# A nanobody against a Niveibacterium 3'-5' exoribonuclease

The nanobody covers a mixed surface on a 3'-5' exoribonuclease from an unclassified Niveibacterium. A helix near the target's C-terminus forms one side, and strands and an acidic loop form the other. Every structure and binding outcome here comes from prediction, and none from measurement.

Target sequence: MLVFIDTEFTSLTSAQLLSIGLVTEAGDRFYGEMTNVSIAACSDFVRPEVLPLLGLIPPTAEGSTHVVASALNKWLSSLAHVGLVIDFVGDLTLLDDLLGQRHPSIAAVVDAGPLASQSTFSDAQDRVWRAHANMRHHALIDAMALAEGWRALMSERAQQDS

Starting nanobody: QVQLQESGGGLVQAGGSLRLSCAASGSVSSIYQTDWDRQAPGKQRELVATIILGFFTFYADSVKGRFTISRDNAKNTVYLQMNSLKPEDTAVYYCNARRYSAEGSLEEYWGQGTQVTVSS

In silico complex, binder last:
């Protein structure tokens, strides 16, 4: 099963996880928000673009690292043979750090970064952001946008078979 | 519609090799993932190997280093090369394909299976 991930974090140089979103191909969702974070550690981009989006969508889990990690571990354990789709290697690093290991359900890692330059993919992402109050840089909405970019590109290939 | 046809199964001695083929026909250009599963008598079906976009691969721990999944794009065929076969590899092997329709619906297709028997 493919699972699409996005993370938001304080800064590139000293990343602390702020939120994590995961979406399955079937549309099942996990959204985690961290409550014990340092606003002072947030970059000048993160403060105005990411922090205001926290709290706008009810999370599956919110709390300390331990609370969010425990809930995410249970959610991933309900899935079999996950192909984790990323567009940034830092999402994988932050996930593994949150869980303390590569989760056993994650069987493969798929880098969709090269696909995101294709207009079919990026146009689909823009549609998701527009449909969700332009909430770009929200971990759940960005994970949904990644999933829609994938679906739109693969559906375009199917149209060529018709 | 996608049709999958497995072939290449048979009887082989332990330590031998087989290559399974999963030939896809119909609406094949949107297939993004192909799996090989197996089911031994009295056991649950298990995932053996996966190929995504023709080169992101996964293997079950029981077959790592012995089995290789690959795709020939020109033939729309996915292969499972099985080396150093063990009696425990005896099963019916199934291929599975995942695609999106032109309308964006997720679709899954199964082959009929091919028997692999490894004698001691």
């Amino acid at each position: 099963m493919l699972v699409f991930i996005d993370t938001e974090f304080t800064s590139l140089t000293s990343a602390q996880l702020l939120s994590i979103g995961l979406v399955t191909e079937a549309g099942d969702r996990f959204y985690g928000e961290m409550t014990n974070v340092s606003i002072a550690a947030c970059s000048d981009f993160v403060r105005p673009e990411v922090l205001p989006l926290l709290g706008l969508i009810p999370p599956t889990a919110e709390g300390s690292t331990h609370v969010v990690a425990s809930a995410l571990n249970k959610w991933l354990s309900s899935l079999a043979h996950v192909g984790l789709v990323i567009d940034f290697v830092g999402d994988l690093t932050l996930l593994d750090d949150l869980l303390g290991q590569r989760h056993p359900s994650i069987a493969a890692v798929v880098d969709a970064g090269p696909l995101a330059s294709q207009s079919t993919f990026s146009d689909a992402q823009d549609r998701v952001w527009r449909a969700h109050a332009n909430m770009r840089h929200h971990a759940l909405i960005d994970a949904m946008a990644l999933a829609e970019g994938w679906r739109a590109l693969m559906s375009e290939r199917a149209q060529q078979d018709s | 519609q996608v049709q999958l046809q497995e072939s290449g199964g048979g009887l082989v001695q332990a330590g031998g090799s087989l290559r399974l083929s999963c030939a896809a026909s119909g609406s094949v250009s949107s297939i993004y993932q192909t799996d090989w599963d197996r089911q031994a008598p009295g056991k649950q079906r298990e995932l053996v190997a996966t190929i995504i976009l023709g080169f992101f691969t996964f293997y079950a721990d029981s077959v790592k280093g012995r089995f290789t999944i690959s795709r020939d794009n020109a033939k729309n065929t996915v292969y499972l090369q099985m080396n150093s076969l063990k009696p425990e590899d005896t099963a019916v092997y199934y291929c599975n394909a995942r695609r999106y329709s032109a309308e964006g619906s997720l679709e899954e297709y199964w082959g009929q299976g091919t028997q692999v028997t490894v004698s001691s």

Residues are numbered sequentially along each chain, without an antibody numbering scheme. Each trial mutates the baseline, the best design so far, and is judged against it.

## 1. S30Y/R98G

The binder's Ser30, in CDR1, lies against target Arg157 and Ala158, while its Arg98, in CDR3, forms a salt bridge with target Glu25. Predicted affinity falls sharply, and the variant cannot be placed reliably on the target. Crowding by tyrosine, the missing charge or glycine's flexibility could each be responsible.

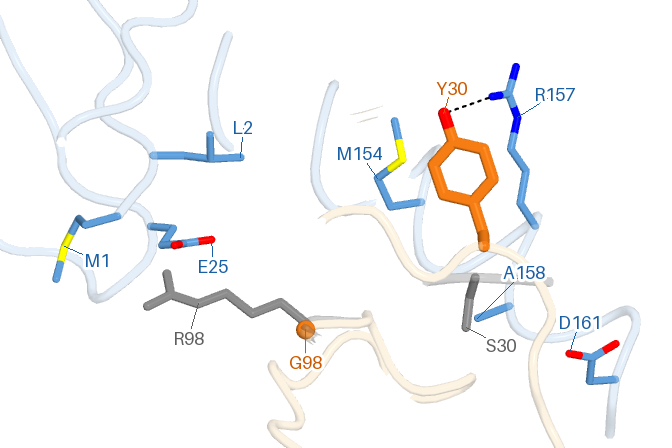
The S30Y/R98G sites near target Glu25, Arg157 and Ala158, with old side chains gray, new ones orange and target residues blue. In every panel, a dashed line is a polar contact in that particular model; some don't hold up in repeat predictions, and the text doesn't count them.

## 2. F56Y

Phe56 in CDR2 rests on target Val110. The mutation is predicted to boost binding and enters the baseline. Tyrosine keeps the valine contact, reaches target Asp111 and hydrogen-bonds to its backbone. The added hydroxyl probably finds a polar partner on the strand, outweighing the loss of a bond between binder Ser29 and the backbone of target Arg157.

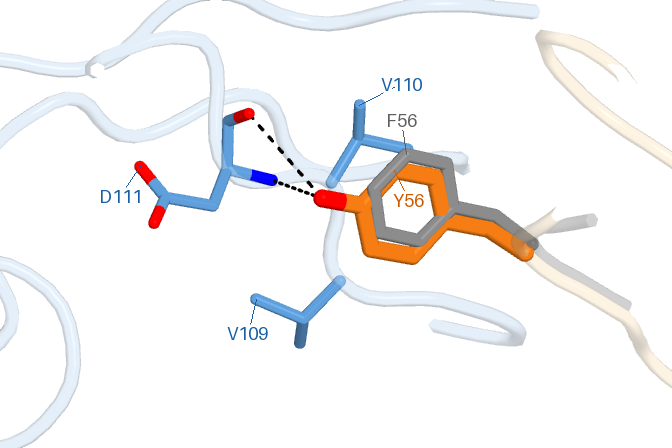
F56Y beside target Val109, Val110 and Asp111.

## 3. G26T/E108D

Neither Gly26 in CDR1 nor Glu108 in CDR3 has a steady partner on the target. Predicted affinity rises, and both mutations are kept. Thr26 grazes target Asp161, while Asp108 stays out of contact. CDR1 also changes its hold on Asp161: Ser30 gains a hydrogen bond, Ser27 loses its packing, and Val28 and Ser29 lose backbone bonds. This rearrangement may help, although the trial cannot separate the two mutations.

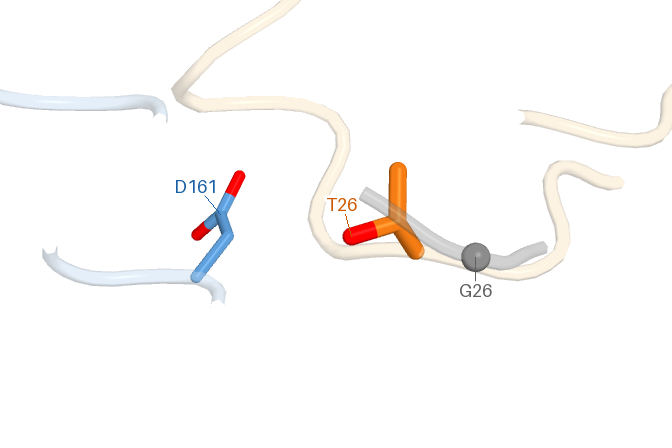
G26T near target Asp161.

## 4. R98H

The binder's Arg98 pairs with target Glu25. With histidine in its place, predicted affinity rises, and His98 is carried forward. The shorter, mostly neutral side chain makes no lasting target contact. The contacts do not explain the gain, but the salt bridge appears dispensable in this design.

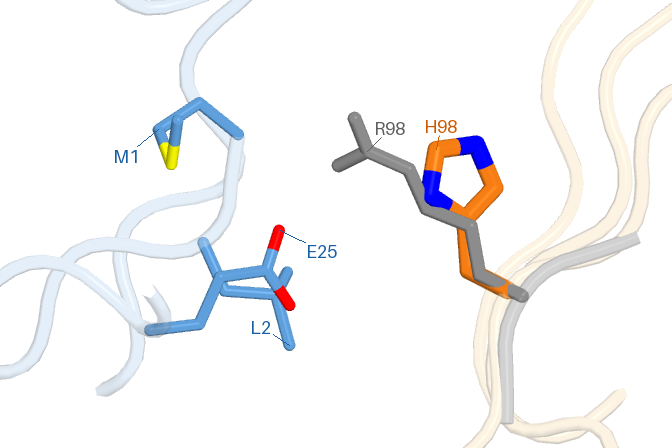
R98H near target Met1, Leu2 and Glu25.

## 5. F55G/H98R

Phe55 in CDR2 and His98 in CDR3 both lack steady target contacts. Predicted affinity holds about level, so the baseline stands. Arg98 recovers the salt bridge to target Glu25, and Gly55 remains unengaged. Binder Ser27 and Ser29 gain hydrogen bonds to target Asp161, and binder Leu53 meets target Met154, all without net benefit.

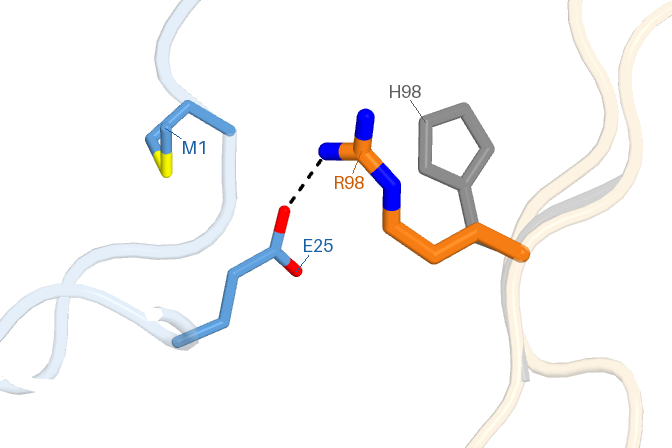
H98R near target Met1 and Glu25.

## 6. S30R/S101H/G104Y

The binder's Ser30 touches target Arg157 and Ala158 and hydrogen-bonds to Asp161. In CDR3, the backbone of Ser101 bonds to target Ser155, and Gly104 brushes target Arg151 and Ser155. The combination is predicted to diminish binding greatly, and no dependable arrangement of the complex emerges. Three small residues facing the helix have become bulky, so crowding is plausible, though none can be singled out.

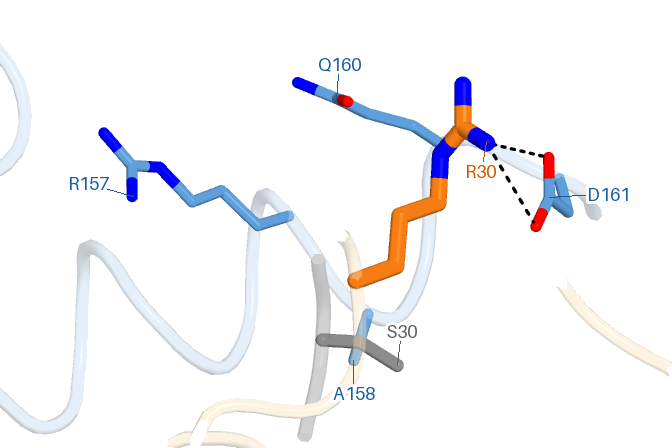
S30R among target Arg157, Ala158, Gln160 and Asp161.

## 7. T26G

In the current baseline, binder Thr26 hydrogen-bonds to target Asp161. Predicted affinity falls on reverting it. Glycine makes no steady contact, and CDR1 resumes its earlier hold on Asp161 through Ser27, Val28 and Ser29. The binder loses the bonds from Ser30 to target Asp161 and from Tyr100 to the backbone of target Glu25. Threonine therefore contributes in its own right, perhaps by setting the loop's position.

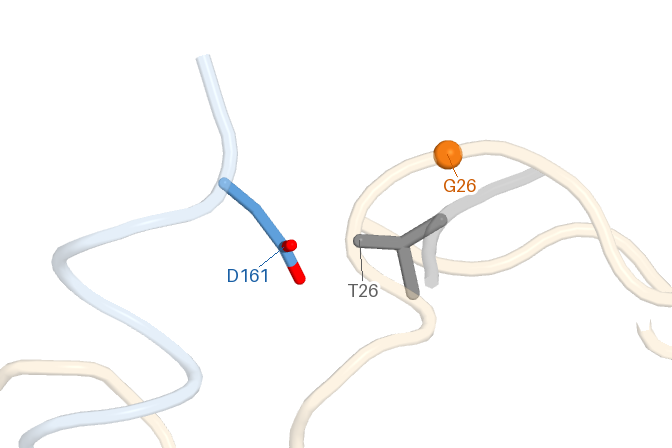
T26G near target Asp161.

## 8. S105Y

Ser105 in CDR3 has no regular contact with the target. The mutation leaves predicted affinity essentially unchanged and is set aside. Tyrosine finds no partner either, suggesting that this side chain points away from the interface.

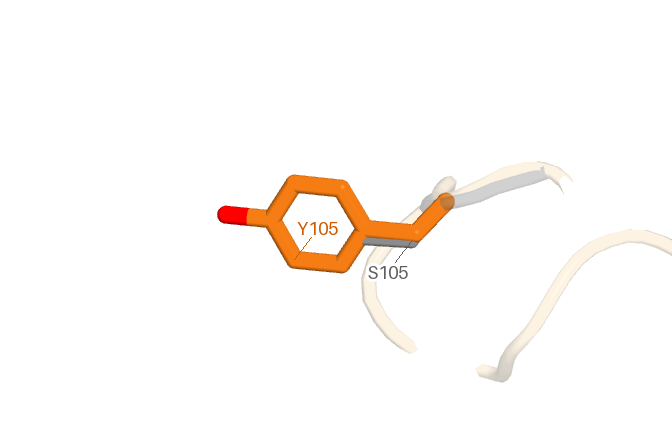
S105Y, with no target residue close enough to show.

## 9. S30L

The binder's Ser30 nestles against target Arg157 and Ala158 while bonding to Asp161. Leucine here is predicted to diminish binding severely. It touches Arg157 and Asp161 but gives up the Ala158 contact and the hydrogen bond, and binder Tyr100 loses its bond to the backbone of target Glu25. A need for a small, polar residue would fit this result and the earlier variants carrying tyrosine or arginine here.

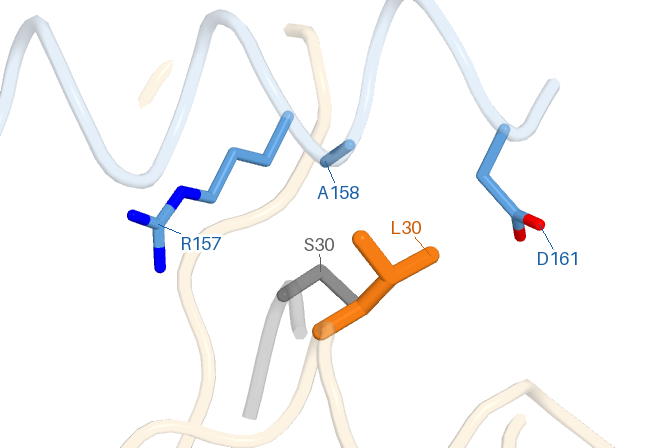
S30L beside target Arg157, Ala158 and Asp161.

## 10. S105K

Binder Ser105, which sits clear of the target, now becomes lysine. There is no appreciable change in predicted affinity, and serine stays. Like tyrosine, lysine makes no steady contact, so its charge probably has nothing to pair with.

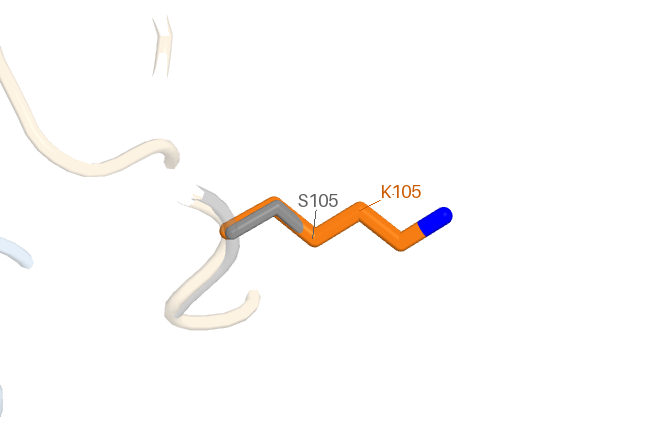
S105K, with no target residue within drawing range.

## 11. S101Y

Ser101 in CDR3 bonds through its backbone to target Ser155. Predicted affinity falls steeply, and the binder's placement becomes uncertain. Tyrosine has the same backbone groups, but a bond of this kind brings the loop close to the helix and may leave no room for a ring. The histidine in trial 6 is consistent with that reading.

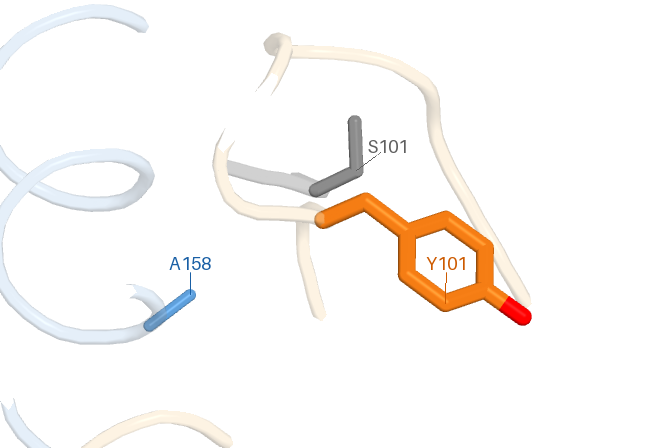
S101Y near target Ala158.

## 12. L106E

Leu106 in CDR3 leans on target Glu25. A large fall in predicted affinity follows the mutation. The new carboxylate sits close to that of Glu25, and repulsion between them is the likely cause. Binder Tyr32 gains contact with Glu25, and binder Tyr100 trades its bond to that residue's backbone for one to its side chain, but these shifts do not compensate.

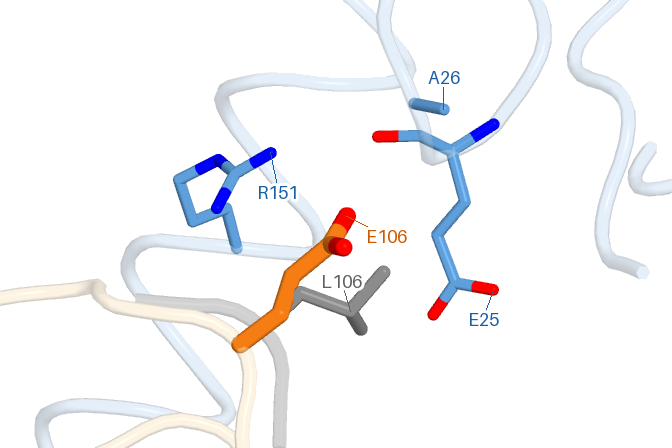
L106E near target Glu25, Ala26 and Arg151.

## 13. Y56F/E103R/S105R

The binder's Tyr56 lies along target Val109, Val110 and Asp111, bonding to the Asp111 backbone. In CDR3, Glu103 skims target Arg151 and Ser105 is free. Together the mutations are predicted to diminish binding markedly. Phe56 loses the hydrogen bond and the Val109 contact, Arg103 only skims the like-charged Arg151, and Arg105 has no partner. Binder Tyr100 also loses its bond to the backbone of target Glu25. The missing hydroxyl and the added positive charge are both possible causes.

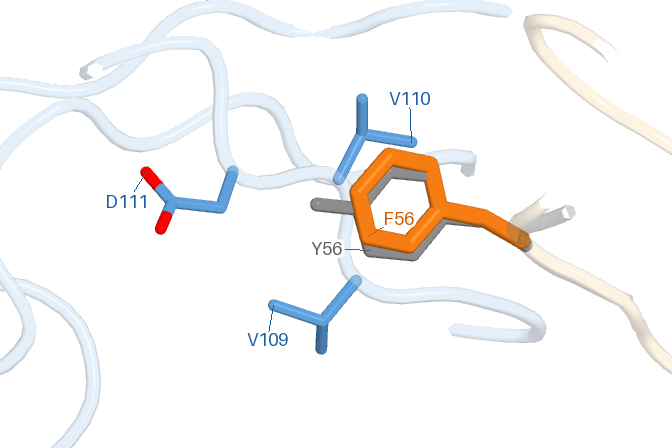
Y56F beside target Val109, Val110 and Asp111.

## 14. Y56F

Binder Tyr56, which contacts target Val109 through Asp111, is now mutated alone. Predicted affinity falls by a wide margin. Phenylalanine still touches Val110 and Asp111, but it no longer reaches Val109 or bonds to the Asp111 backbone. The residues differ only by a hydroxyl, so that group appears to anchor the ring. Its removal could by itself account for trial 13.

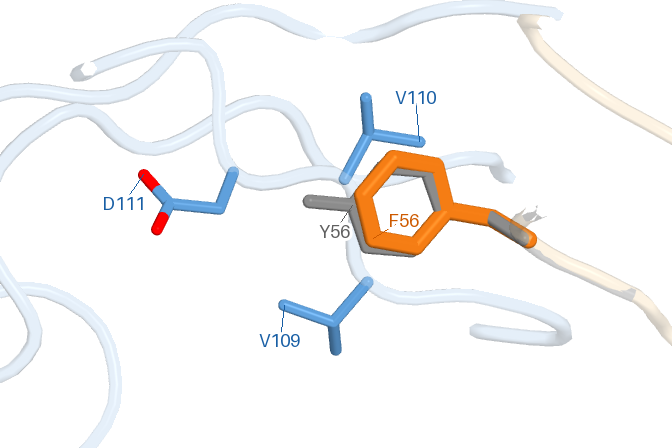
Y56F alone, next to target Val109, Val110 and Asp111.

## 15. A102F

Ala102 in CDR3 touches target Gln159. The mutation is predicted to diminish binding. Phenylalanine meets the same glutamine and adds no new partner, while binder Tyr100 loses its bond to the backbone of target Glu25. The larger ring may push CDR3 out of position.

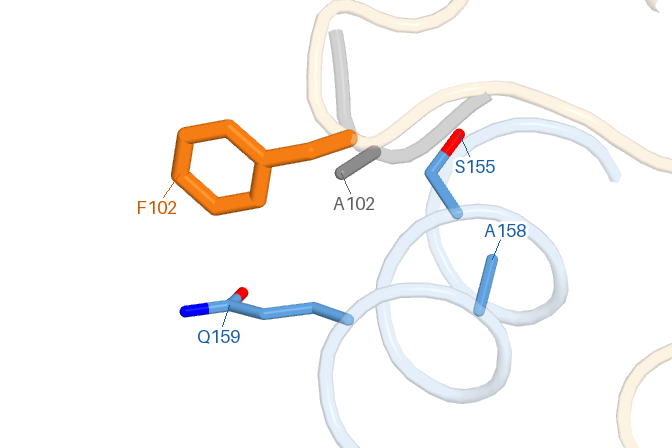
A102F near target Ser155, Ala158 and Gln159.

## 16. F55G/H98R/S105Y

None of the binder's Phe55, His98 and Ser105 contacts the target steadily. Predicted affinity rises, and all three mutations join the baseline. Arg98 lies against target Glu25 and restores the salt bridge, while Gly55 and Tyr105 remain out of contact. The binder's Tyr32, Ile52 and Leu53 gain contacts with target Glu25, Leu2 and Met154, respectively. Its Tyr56 loses some packing against target Asp111 but keeps the hydrogen bond.

F55G/H98R and S105Y were each neutral separately, so the gain seems to belong to the combination, perhaps through a better seating of the loops.

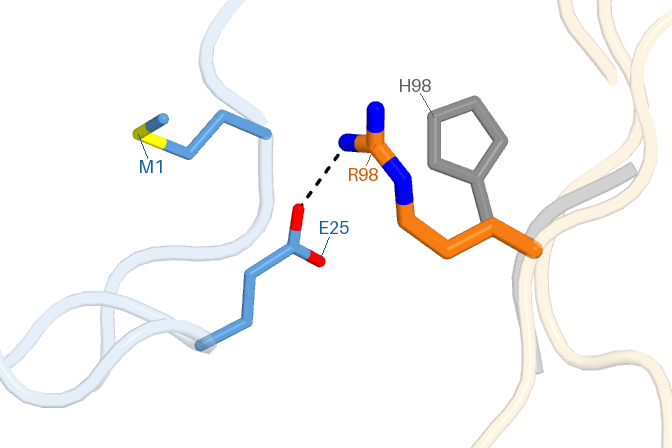
H98R beside target Met1 and Glu25.

## 17. S27D/Y32M/L106I

In CDR1, Ser27 grazes target Asp161, and Tyr32 sits among target Leu2, Glu25, Trp150 and Met154, hydrogen-bonding to Glu25. Leu106 in CDR3 covers target Glu25 and Ala26. Predicted affinity falls heavily, and no trustworthy model of the complex results. Methionine lacks tyrosine's ring and hydroxyl, aspartate may repel Asp161, and isoleucine branches closer to the backbone than leucine. Any of these could contribute.

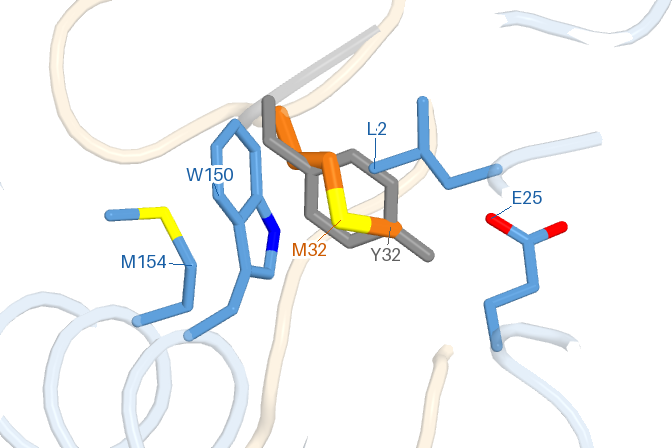
Y32M laid onto the baseline's pose, among target Leu2, Glu25, Trp150 and Met154.

## What the target favors

The best design is that of trial 16. It differs from the start by G26T/F55G/F56Y/S105Y/E108D, with Arg98 restored. Its predicted affinity is far higher, and its interface is modelled with confidence.

Final nanobody: QVQLQESGGGLVQAGGSLRLSCAASTSVSSIYQTDWDRQAPGKQRELVATIILGGYTFYADSVKGRFTISRDNAKNTVYLQMNSLKPEDTAVYYCNARRYSAEGYLEDYWGQGTQVTVSS

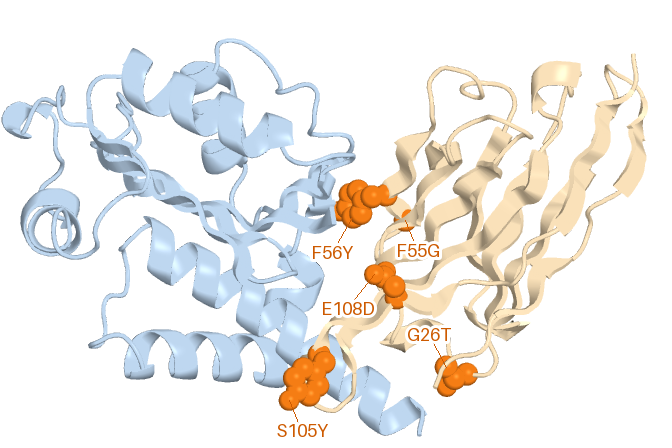
The final complex, with the target pale blue, the binder pale orange and side chains that differ from the start as orange spheres.

The predictions favor a hydrophobic center, where the binder's Tyr32, Ile52, Leu53 and Tyr100 cover target Leu2, Trp150, Met154 and neighboring residues, although none of these binder positions was varied alone. Along the target strand, binder position 56 favors tyrosine, with its ring on Val110 and a hydrogen bond to the Asp111 backbone.

Against the target helix, the predictions favor small binder residues: threonine at 26 and serine at 30 to bond with Asp161, and serine at 101 and alanine at 102 for a close approach. Near target Glu25, they favor the binder's uncharged Leu106, while the value of Arg98 depends on the accompanying mutations. Binder position 105 tolerates varied side chains. The changes to avoid are bulk at binder positions 30, 101 and 102, negative charge at 106, and removal of the Tyr56 hydroxyl.